Researcher: The target is a low-complexity protein from Cyanophyceae: MDAKEFLQIYRTGRKVFSNAALVGVDLQAIDLHKVDFSHALMSKANLANAKLCRANLTGADLSYANLNSADLHRANLRHANLKGADLRKADLRGADLRGANLSWANLQEALFDGAQMTNANLYNAKT

The starting binder is a nanobody: QVQLQESGGGLVQAGGSLRLSCAASGNISGLSLMGWYRQAPGKEREFVAAILRSGQAAYADSVKGRFTISRDNAKNTVYLQMNSLKPEDTAVYYCASLNGGYWGQGTQVTVSS

Predicted starting complex, target first:
């Protein structure tokens, strides 16, 4: 599913896209609040400046995704794969990162107040 | 600007304990995610433990159950209690502010067999 196809469906009011194939999709700056991307394949997706507050990203593959300045406030990221993701300036306040893979992620200037991160993997997170 | 200073390293026998401290100074607004990394000779730096201002912590699998990270927010200090030390824990241990991009100079921990 490419970005044009996704947006056509999304604009009808559909919020559930669990297990969707969205590899490399460009959804930058899109309002995706409360979207269900659980277990979605979103490696290398461009989500810079996207509004993902309260989104369900449980088990999603976001490896190498661009999440620079994304609003992930209170998002559910349990067991998400964020390996190598760009999270610079991302708002992760109140996010659930338990069991997430943040290895090699760039966390500079990200906000974490109120986040949960038990069992998160932070191997070689960029500083 | 933030400066991080580690202390508490040293030589200890296997099975022993050490407690590392990391004192932070300067502007601390970026210190919400603090942690410890370590680097043994000839190896890449590896994650040891991290702690949020709230006290929520995460650990590398190799140290779970043996190491405990904690922090005293009033003193801007992070601690690493290291119990049941093994020779493979031998490394320079670095305090870091992961979201602020600051690193200490490191403190040597040497565990003899």
């Amino acid at each position: 599913m490419d970005a044009k196809e996704f947006l056509q469906i999304y604009r009808t009011g559909r919020k559930v896209f669990s297990n969707a194939a969205l590899v490399g999709v460009d959804l930058q700056a899109i309002d995706l609040h409360k979207v269900d991307f659980s277990h979605a394949l979103m490696s290398k997706a461009n989500l810079a400046n996207a509004k993902l507050c309260r989104a369900n990203l449980t088990g999603a593959d976001l490896s190498y995704a661009n999440l620079n300045s994304a609003d992930l406030h209170r998002a559910n990221l349990r067991h998400a794969n964020l390996k190598g993701a760009d999270l610079r300036k991302a708002d992760l306040r109140g996010a659930d990162l338990r069991g997430a893979n943040l290895s090699w992620a760039n966390l500079q200037e990200a906000l974490f107040d109120g986040a949960q991160m038990t069992n998160a993997n932070l191997y070689n997170a960029k500083t | 600007q933030v400066q991080l200073q580690e202390s508490g390293g040293g030589l200890v026998q296997a099975g022993g304990s050490l407690r590392l401290s990391c004192a932070a100074s300067g502007n601390i607004s970026g210190l919400s995610l603090m942690g410890w990394y370590r680097q043994a000779p000839g190896k890449e730096r590896e994650f040891v433990a991290a702690i949020l201002r709230s006290g929520q912590a995460a650990y590398a699998d190799s140290v779970k159950g043996r190491f405990t990270i904690s922090r005293d927010n009033a003193k801007n200090t992070v601690y690493l209690q290291m119990n049941s030390l093994k020779p493979e824990d031998t490394a320079v241990y670095y305090c870091a502010s992961l979201n602020g991009g600051y690193w200490g100079q490191g403190t040597q921990v040497t565990v003899s067999s």

Where do they meet?

Modeller: All structures and binding effects here are computational predictions, not experimental measurements. Numbering is sequential along each chain and follows no antibody scheme.

The site lies in the target's C-terminal loops, from Leu107 to Thr127. Binder Leu33 in CDR1 and Leu52 in CDR2 rest against target Phe112 and Met117. Binder Asn99 in CDR3 also meets that phenylalanine and hydrogen bonds to the target backbone, while binder Gln56 bonds to target Thr118.

The framework contributes too. Its Glu46 and Phe47 lie against target Tyr123, and its Tyr37, Lys64 and Trp103 hydrogen bond to the target's Leu122 backbone, Asn119 and Thr127, respectively.

Researcher: Each round is compared with the parent sequence, the best design so far. What does Ile51→Val + Leu52→Asp do in CDR2?

Modeller: It is predicted to be deleterious. Binder Ile51 only grazes target Met117, but Leu52 sits against target Phe112, Ala115 and Met117. The variant has no reliable pose. Placing a charged aspartate in that hydrophobic patch is a plausible cost, though the mutations are not separated.

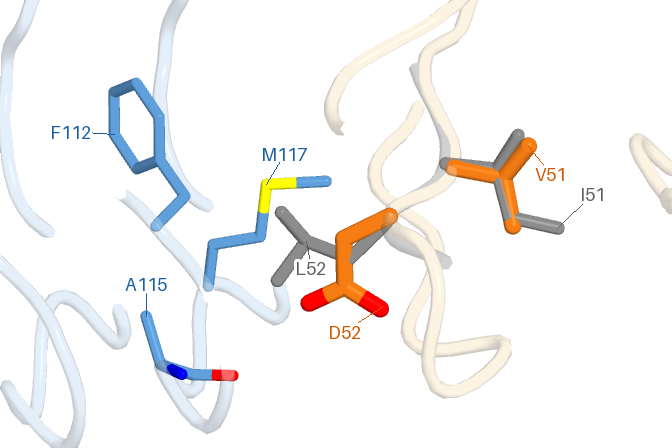
Leu52→Asp + Ile51→Val overlaid on the parent pose by target Phe112, Ala115 and Met117, with old side chains gray, new ones orange and target residues blue. The close-ups each come from a single predicted structure, whose polar contacts are dashed; a bond that most other predictions lack is treated as absent in the text.

Researcher: And Leu52→Phe + Leu98→Asn?

Modeller: That pair is computed to be unfavorable, and its placement is uncertain. Phenylalanine keeps position 52 hydrophobic but may be too bulky. In CDR3, asparagine puts a polar group where binder Leu98 brushes target Leu107, Leu122 and the chain's end. Either could be responsible.

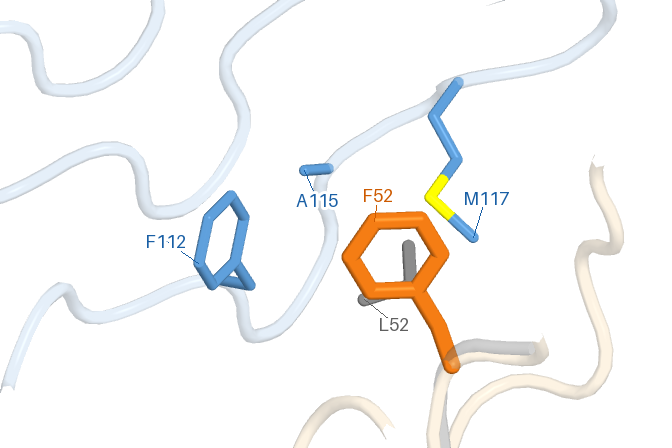
Leu52→Phe overlaid on the parent pose, with target Phe112, Ala115 and Met117.

Researcher: What about Leu98→Val + Asn99→Phe, both in CDR3?

Modeller: The predicted effect is deleterious. Binder Asn99 bonds backbone to backbone with target Glu109 and also bonds to the backbone of target Ala110. No dependable pose emerges, but phenylalanine brings bulk without a hydrogen-bonding side chain, and valine shortens its neighbor's reach.

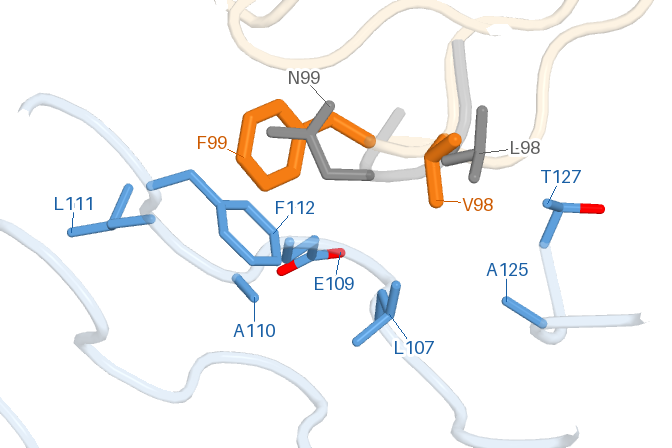
Asn99→Phe + Leu98→Val on the parent pose, near target Leu107, Glu109, Ala110 and Phe112.

Researcher: How does Ala50→Phe + Asn99→Thr fare?

Modeller: It is computed to be unfavorable, with no clear docking arrangement. Binder Ala50 in CDR2 lightly touches target Met117 and Leu122, where a ring might crowd. Threonine is polar, but may not reach the target backbone as asparagine does.

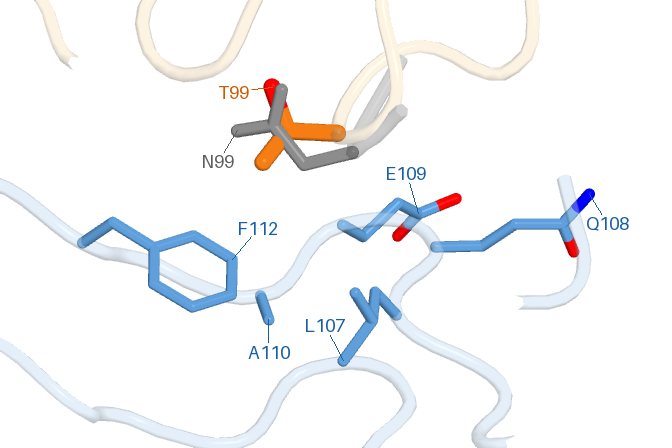
Asn99→Thr on the parent pose, near target Glu109, Ala110 and Phe112.

Researcher: What does Leu98→Val do alone?

Modeller: Alone, it is predicted to be deleterious, so the earlier paired result cannot simply be blamed on Phe99. Binder Leu98 only skims target Leu107 and Leu122, yet the valine variant has no trustworthy pose. Leucine's length and shape may matter more than those light contacts suggest. The starting design remains the parent sequence.

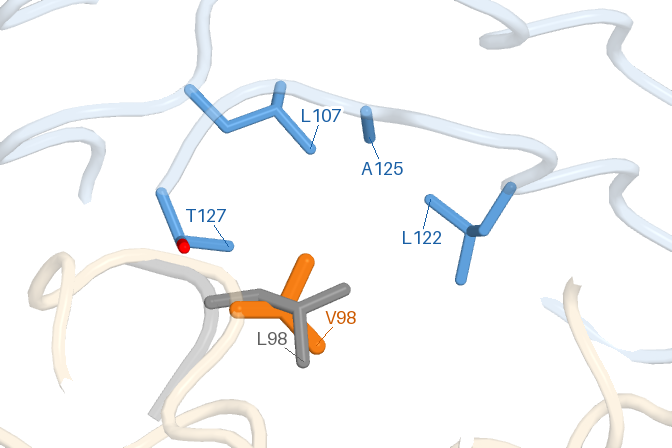
Leu98→Val with target Leu107, Leu122, Ala125 and Thr127.

Researcher: What about Leu52→Ile + Gln56→Ser in CDR2?

Modeller: This is computed to be favorable, and both mutations enter the parent sequence. Binder Ile52 stays against target Phe112 and Ala115, and here meets Gly114 instead of Met117. Binder Ser56 trades glutamine's hydrogen bond with target Thr118 for one with the Met117 backbone. Retained hydrophobic packing beside a short polar side chain seems to suit this loop, though neither mutation earns the credit alone.

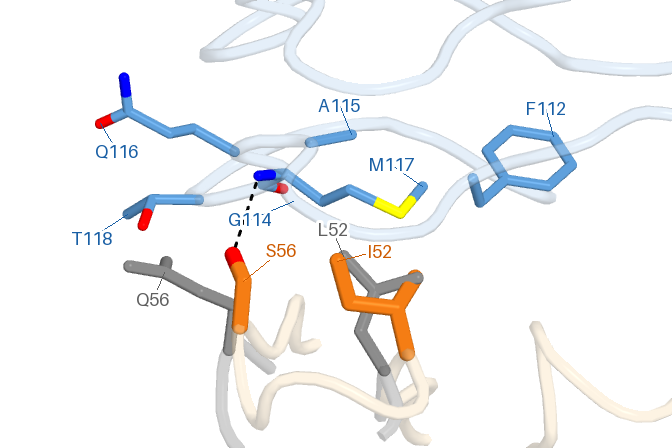
Leu52→Ile + Gln56→Ser with target Phe112, Gly114, Ala115, Met117 and Thr118.

Researcher: And Leu33→Phe in CDR1?

Modeller: It is predicted to be strongly deleterious. Binder Leu33 rests on target Phe112, and with phenylalanine the complex cannot be placed confidently. Both side chains are hydrophobic, so the larger, rigid ring probably fits poorly.

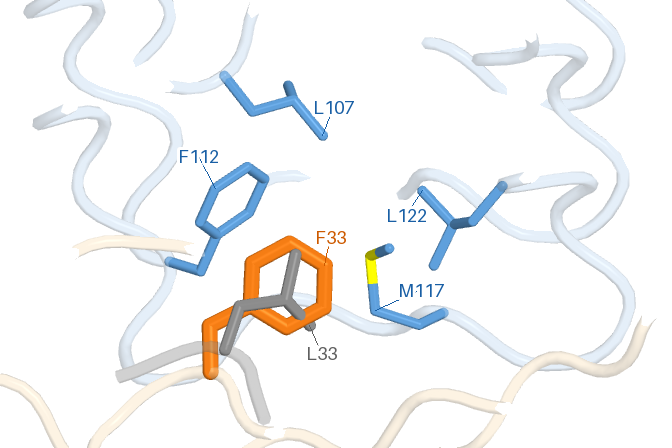
Leu33→Phe with target Leu107, Phe112, Met117 and Leu122.

Researcher: What does Ser29→Arg do in the same loop?

Modeller: It is predicted to be neutral and is not kept. Neither side chain holds a lasting contact with the target. Elsewhere, binder Ala58 shifts from target Met117 to Ala120, and binder Ile52 loses its packing against target Phe112, with no evident net effect.

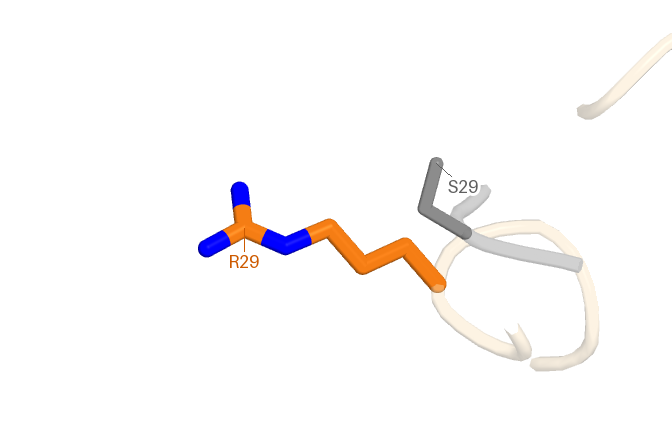
Ser29→Arg, with no target residue close enough to draw.

Researcher: How about Arg53→His + Ala58→Val in CDR2?

Modeller: Together they are computed to be strongly unfavorable. In the parent sequence, Arg53 forms a salt bridge with target Asp113, and Ala58 lies against target Met117. The variant's pose is unresolved. Histidine, shorter and mostly uncharged, would probably forfeit the bridge, while branched valine may crowd the methionine.

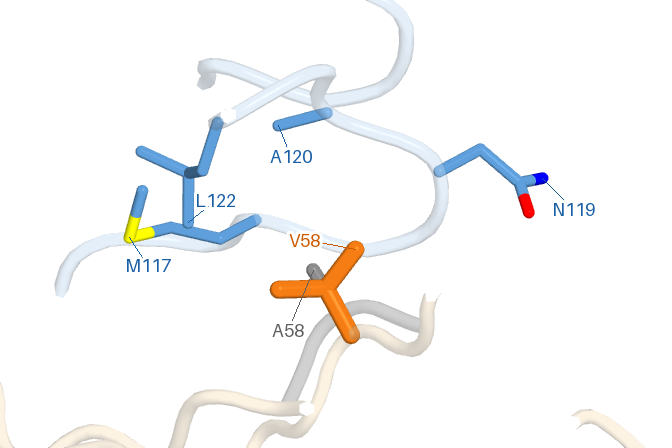
Ala58→Val with target Met117, Asn119, Ala120 and Leu122.

Researcher: And Ser32→Gly + Ser56→Asn?

Modeller: This round is predicted to be deleterious. In CDR1, glycine gives up serine's faint contacts with target Ala110, Phe112 and Asp113. Binder Asn56 bonds to target Gln116 and the Ala115 backbone in place of the Met117 backbone, and binder Trp103 stops packing against target Thr127. The new hydrogen bonds apparently fail to offset those losses or glycine's added flexibility.

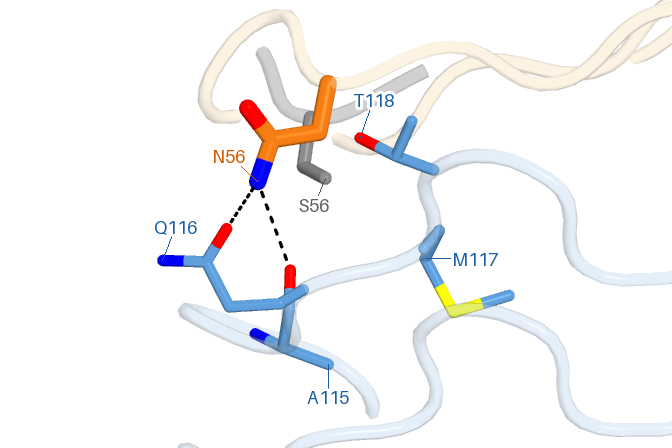
Ser56→Asn with target Ala115, Gln116, Met117 and Thr118.

Researcher: What happens with Ser32→Tyr + Gly101→Ile?

Modeller: The computed effect is highly unfavorable, leaving no credible pose. Both small binder residues sit at the target's edge, Ser32 near Phe112 and CDR3's Gly101 near Gln108 and Thr127. Large replacements may clash, or CDR3 may need glycine's backbone freedom.

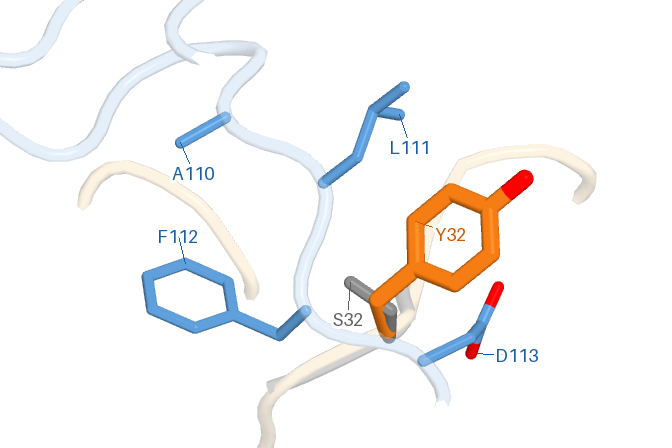
Ser32→Tyr overlaid on the parent pose, with target Ala110, Leu111, Phe112 and Asp113.

Researcher: What about Ala57→Met + Ala58→Ser in CDR2?

Modeller: The pair is predicted to be beneficial, and both are carried forward. Binder Met57, like the alanine, only grazes target Met117 and Thr118. Binder Ser58 keeps the packing against target Met117 and adds hydrogen bonds to the backbone of Met117 and Ala120. That suggests a useful role for the small hydroxyl, but no variant isolates it.

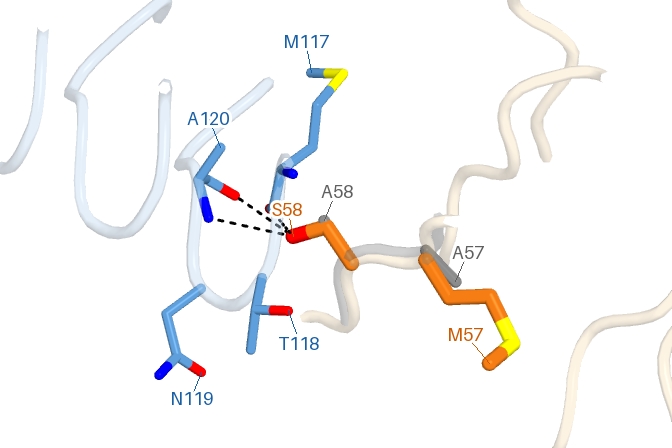
Ala58→Ser + Ala57→Met with target Met117, Thr118, Asn119 and Ala120.

Researcher: And Ser97→Gly in CDR3?

Modeller: It is computed to be strongly unfavorable. Binder Ser97's marginal contact with target Thr127 disappears, and neighboring Leu98 loses the packing it has against target Leu122 in this parent sequence. The direct contact hardly explains so large an effect; glycine may loosen the loop that positions Leu98.

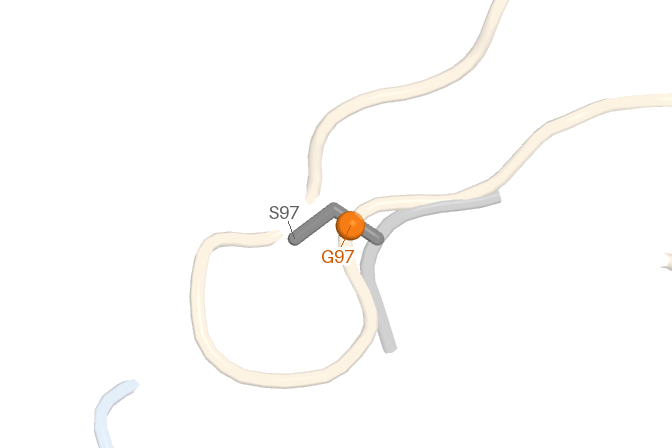
Ser97→Gly, with no target residue near enough to show.

Researcher: How does Ser58→Trp fare?

Modeller: Tryptophan is predicted to be severely deleterious, and no reliable pose is found. It removes the hydroxyl beside the target's Met117 and Ala120 backbone and introduces a large ring system, probably into a space that fits only something like alanine or serine.

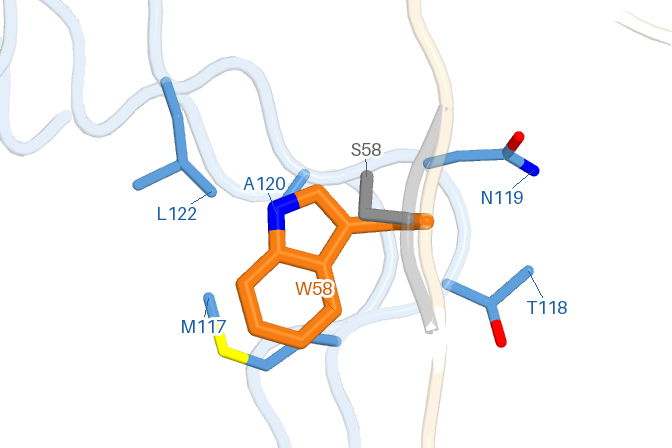
Ser58→Trp on the parent pose, near target Met117, Ala120 and Leu122.

Researcher: What does Ser54→Thr do in CDR2?

Modeller: It is computed to be favorable and joins the parent sequence. Binder Thr54 preserves serine's hydrogen bond to the backbone of target Gly114 and adds packing against target Asp113. The extra methyl group likely fills a little space while the hydroxyl keeps its role.

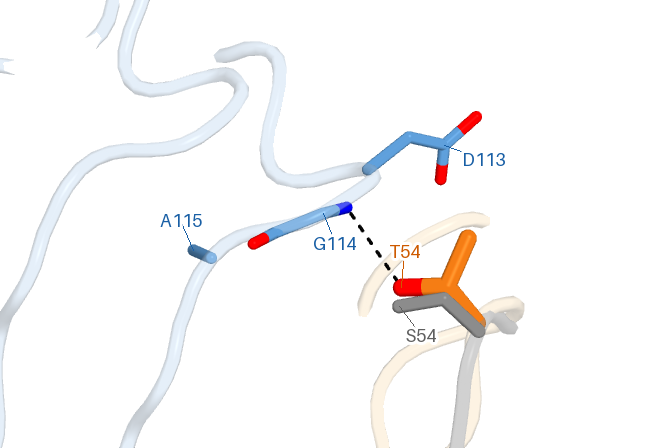
Ser54→Thr with target Asp113, Gly114 and Ala115.

Researcher: And Asn99→Tyr + Gly100→His in CDR3?

Modeller: These are predicted to be strongly deleterious, without a settled pose. Binder Gly100 has no persistent target contact, whereas Asn99 engages target Glu109, Ala110 and Phe112. Tyrosine may disrupt that close fit, and histidine may restrict the loop's shape.

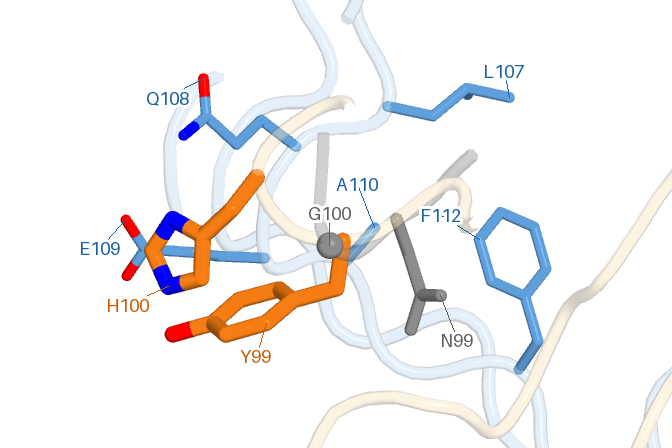
Asn99→Tyr + Gly100→His on the parent pose, near target Gln108, Glu109, Ala110 and Phe112.

Researcher: Which design comes out best overall?

Modeller: The one carrying Leu52→Ile + Ser54→Thr + Gln56→Ser + Ala57→Met + Ala58→Ser: QVQLQESGGGLVQAGGSLRLSCAASGNISGLSLMGWYRQAPGKEREFVAAIIRTGSMSYADSVKGRFTISRDNAKNTVYLQMNSLKPEDTAVYYCASLNGGYWGQGTQVTVSS

These mutations, all in CDR2, are together computed to be strongly favorable relative to the start. Confidence in the predicted interface is moderate.

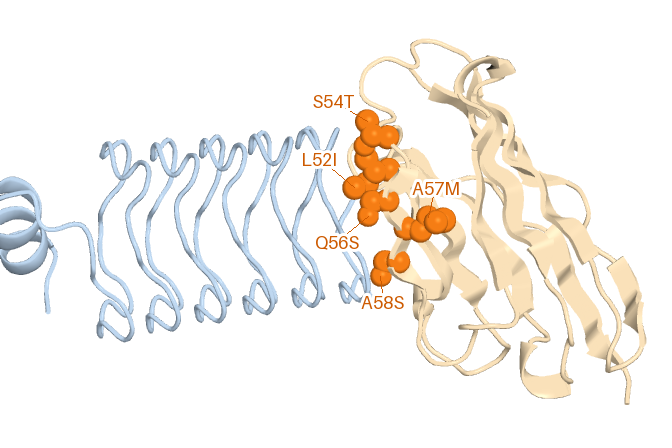
The whole final complex, with the target pale blue, the binder pale orange and side chains that differ from the start as orange spheres.

Researcher: So what does this target want from a binder?

Modeller: The predictions favor medium-sized aliphatic side chains, binder Leu33 and Ile52, against target Phe112 and Met117. Alongside them, they favor small hydroxyl residues that can reach the exposed loop backbone: binder Thr54 at target Gly114, Ser56 at target Met117, and Ser58 at target Met117 and Ala120. Binder Arg53 supplies a positive charge opposite target Asp113.

In CDR3, they favor keeping Ser97, Leu98 against target Leu122, and the compact amide of Asn99 beside target Glu109, Ala110 and Phe112. The framework's Tyr37, Glu44, Glu46, Phe47, Lys64 and Trp103 engage the target between Asn119 and Thr127, but no round tests alternatives there.

Single mutations argue against aromatic bulk at binder positions 33 and 58, valine at 98 and glycine at 97. Paired mutations suggest, less firmly, avoiding a negative charge at 52, large residues at 32, 50 or 101, and replacement of Arg53 or Asn99. Overall, the predictions favor modest changes that preserve the hydrophobic fit and bring short polar side chains to the target's backbone.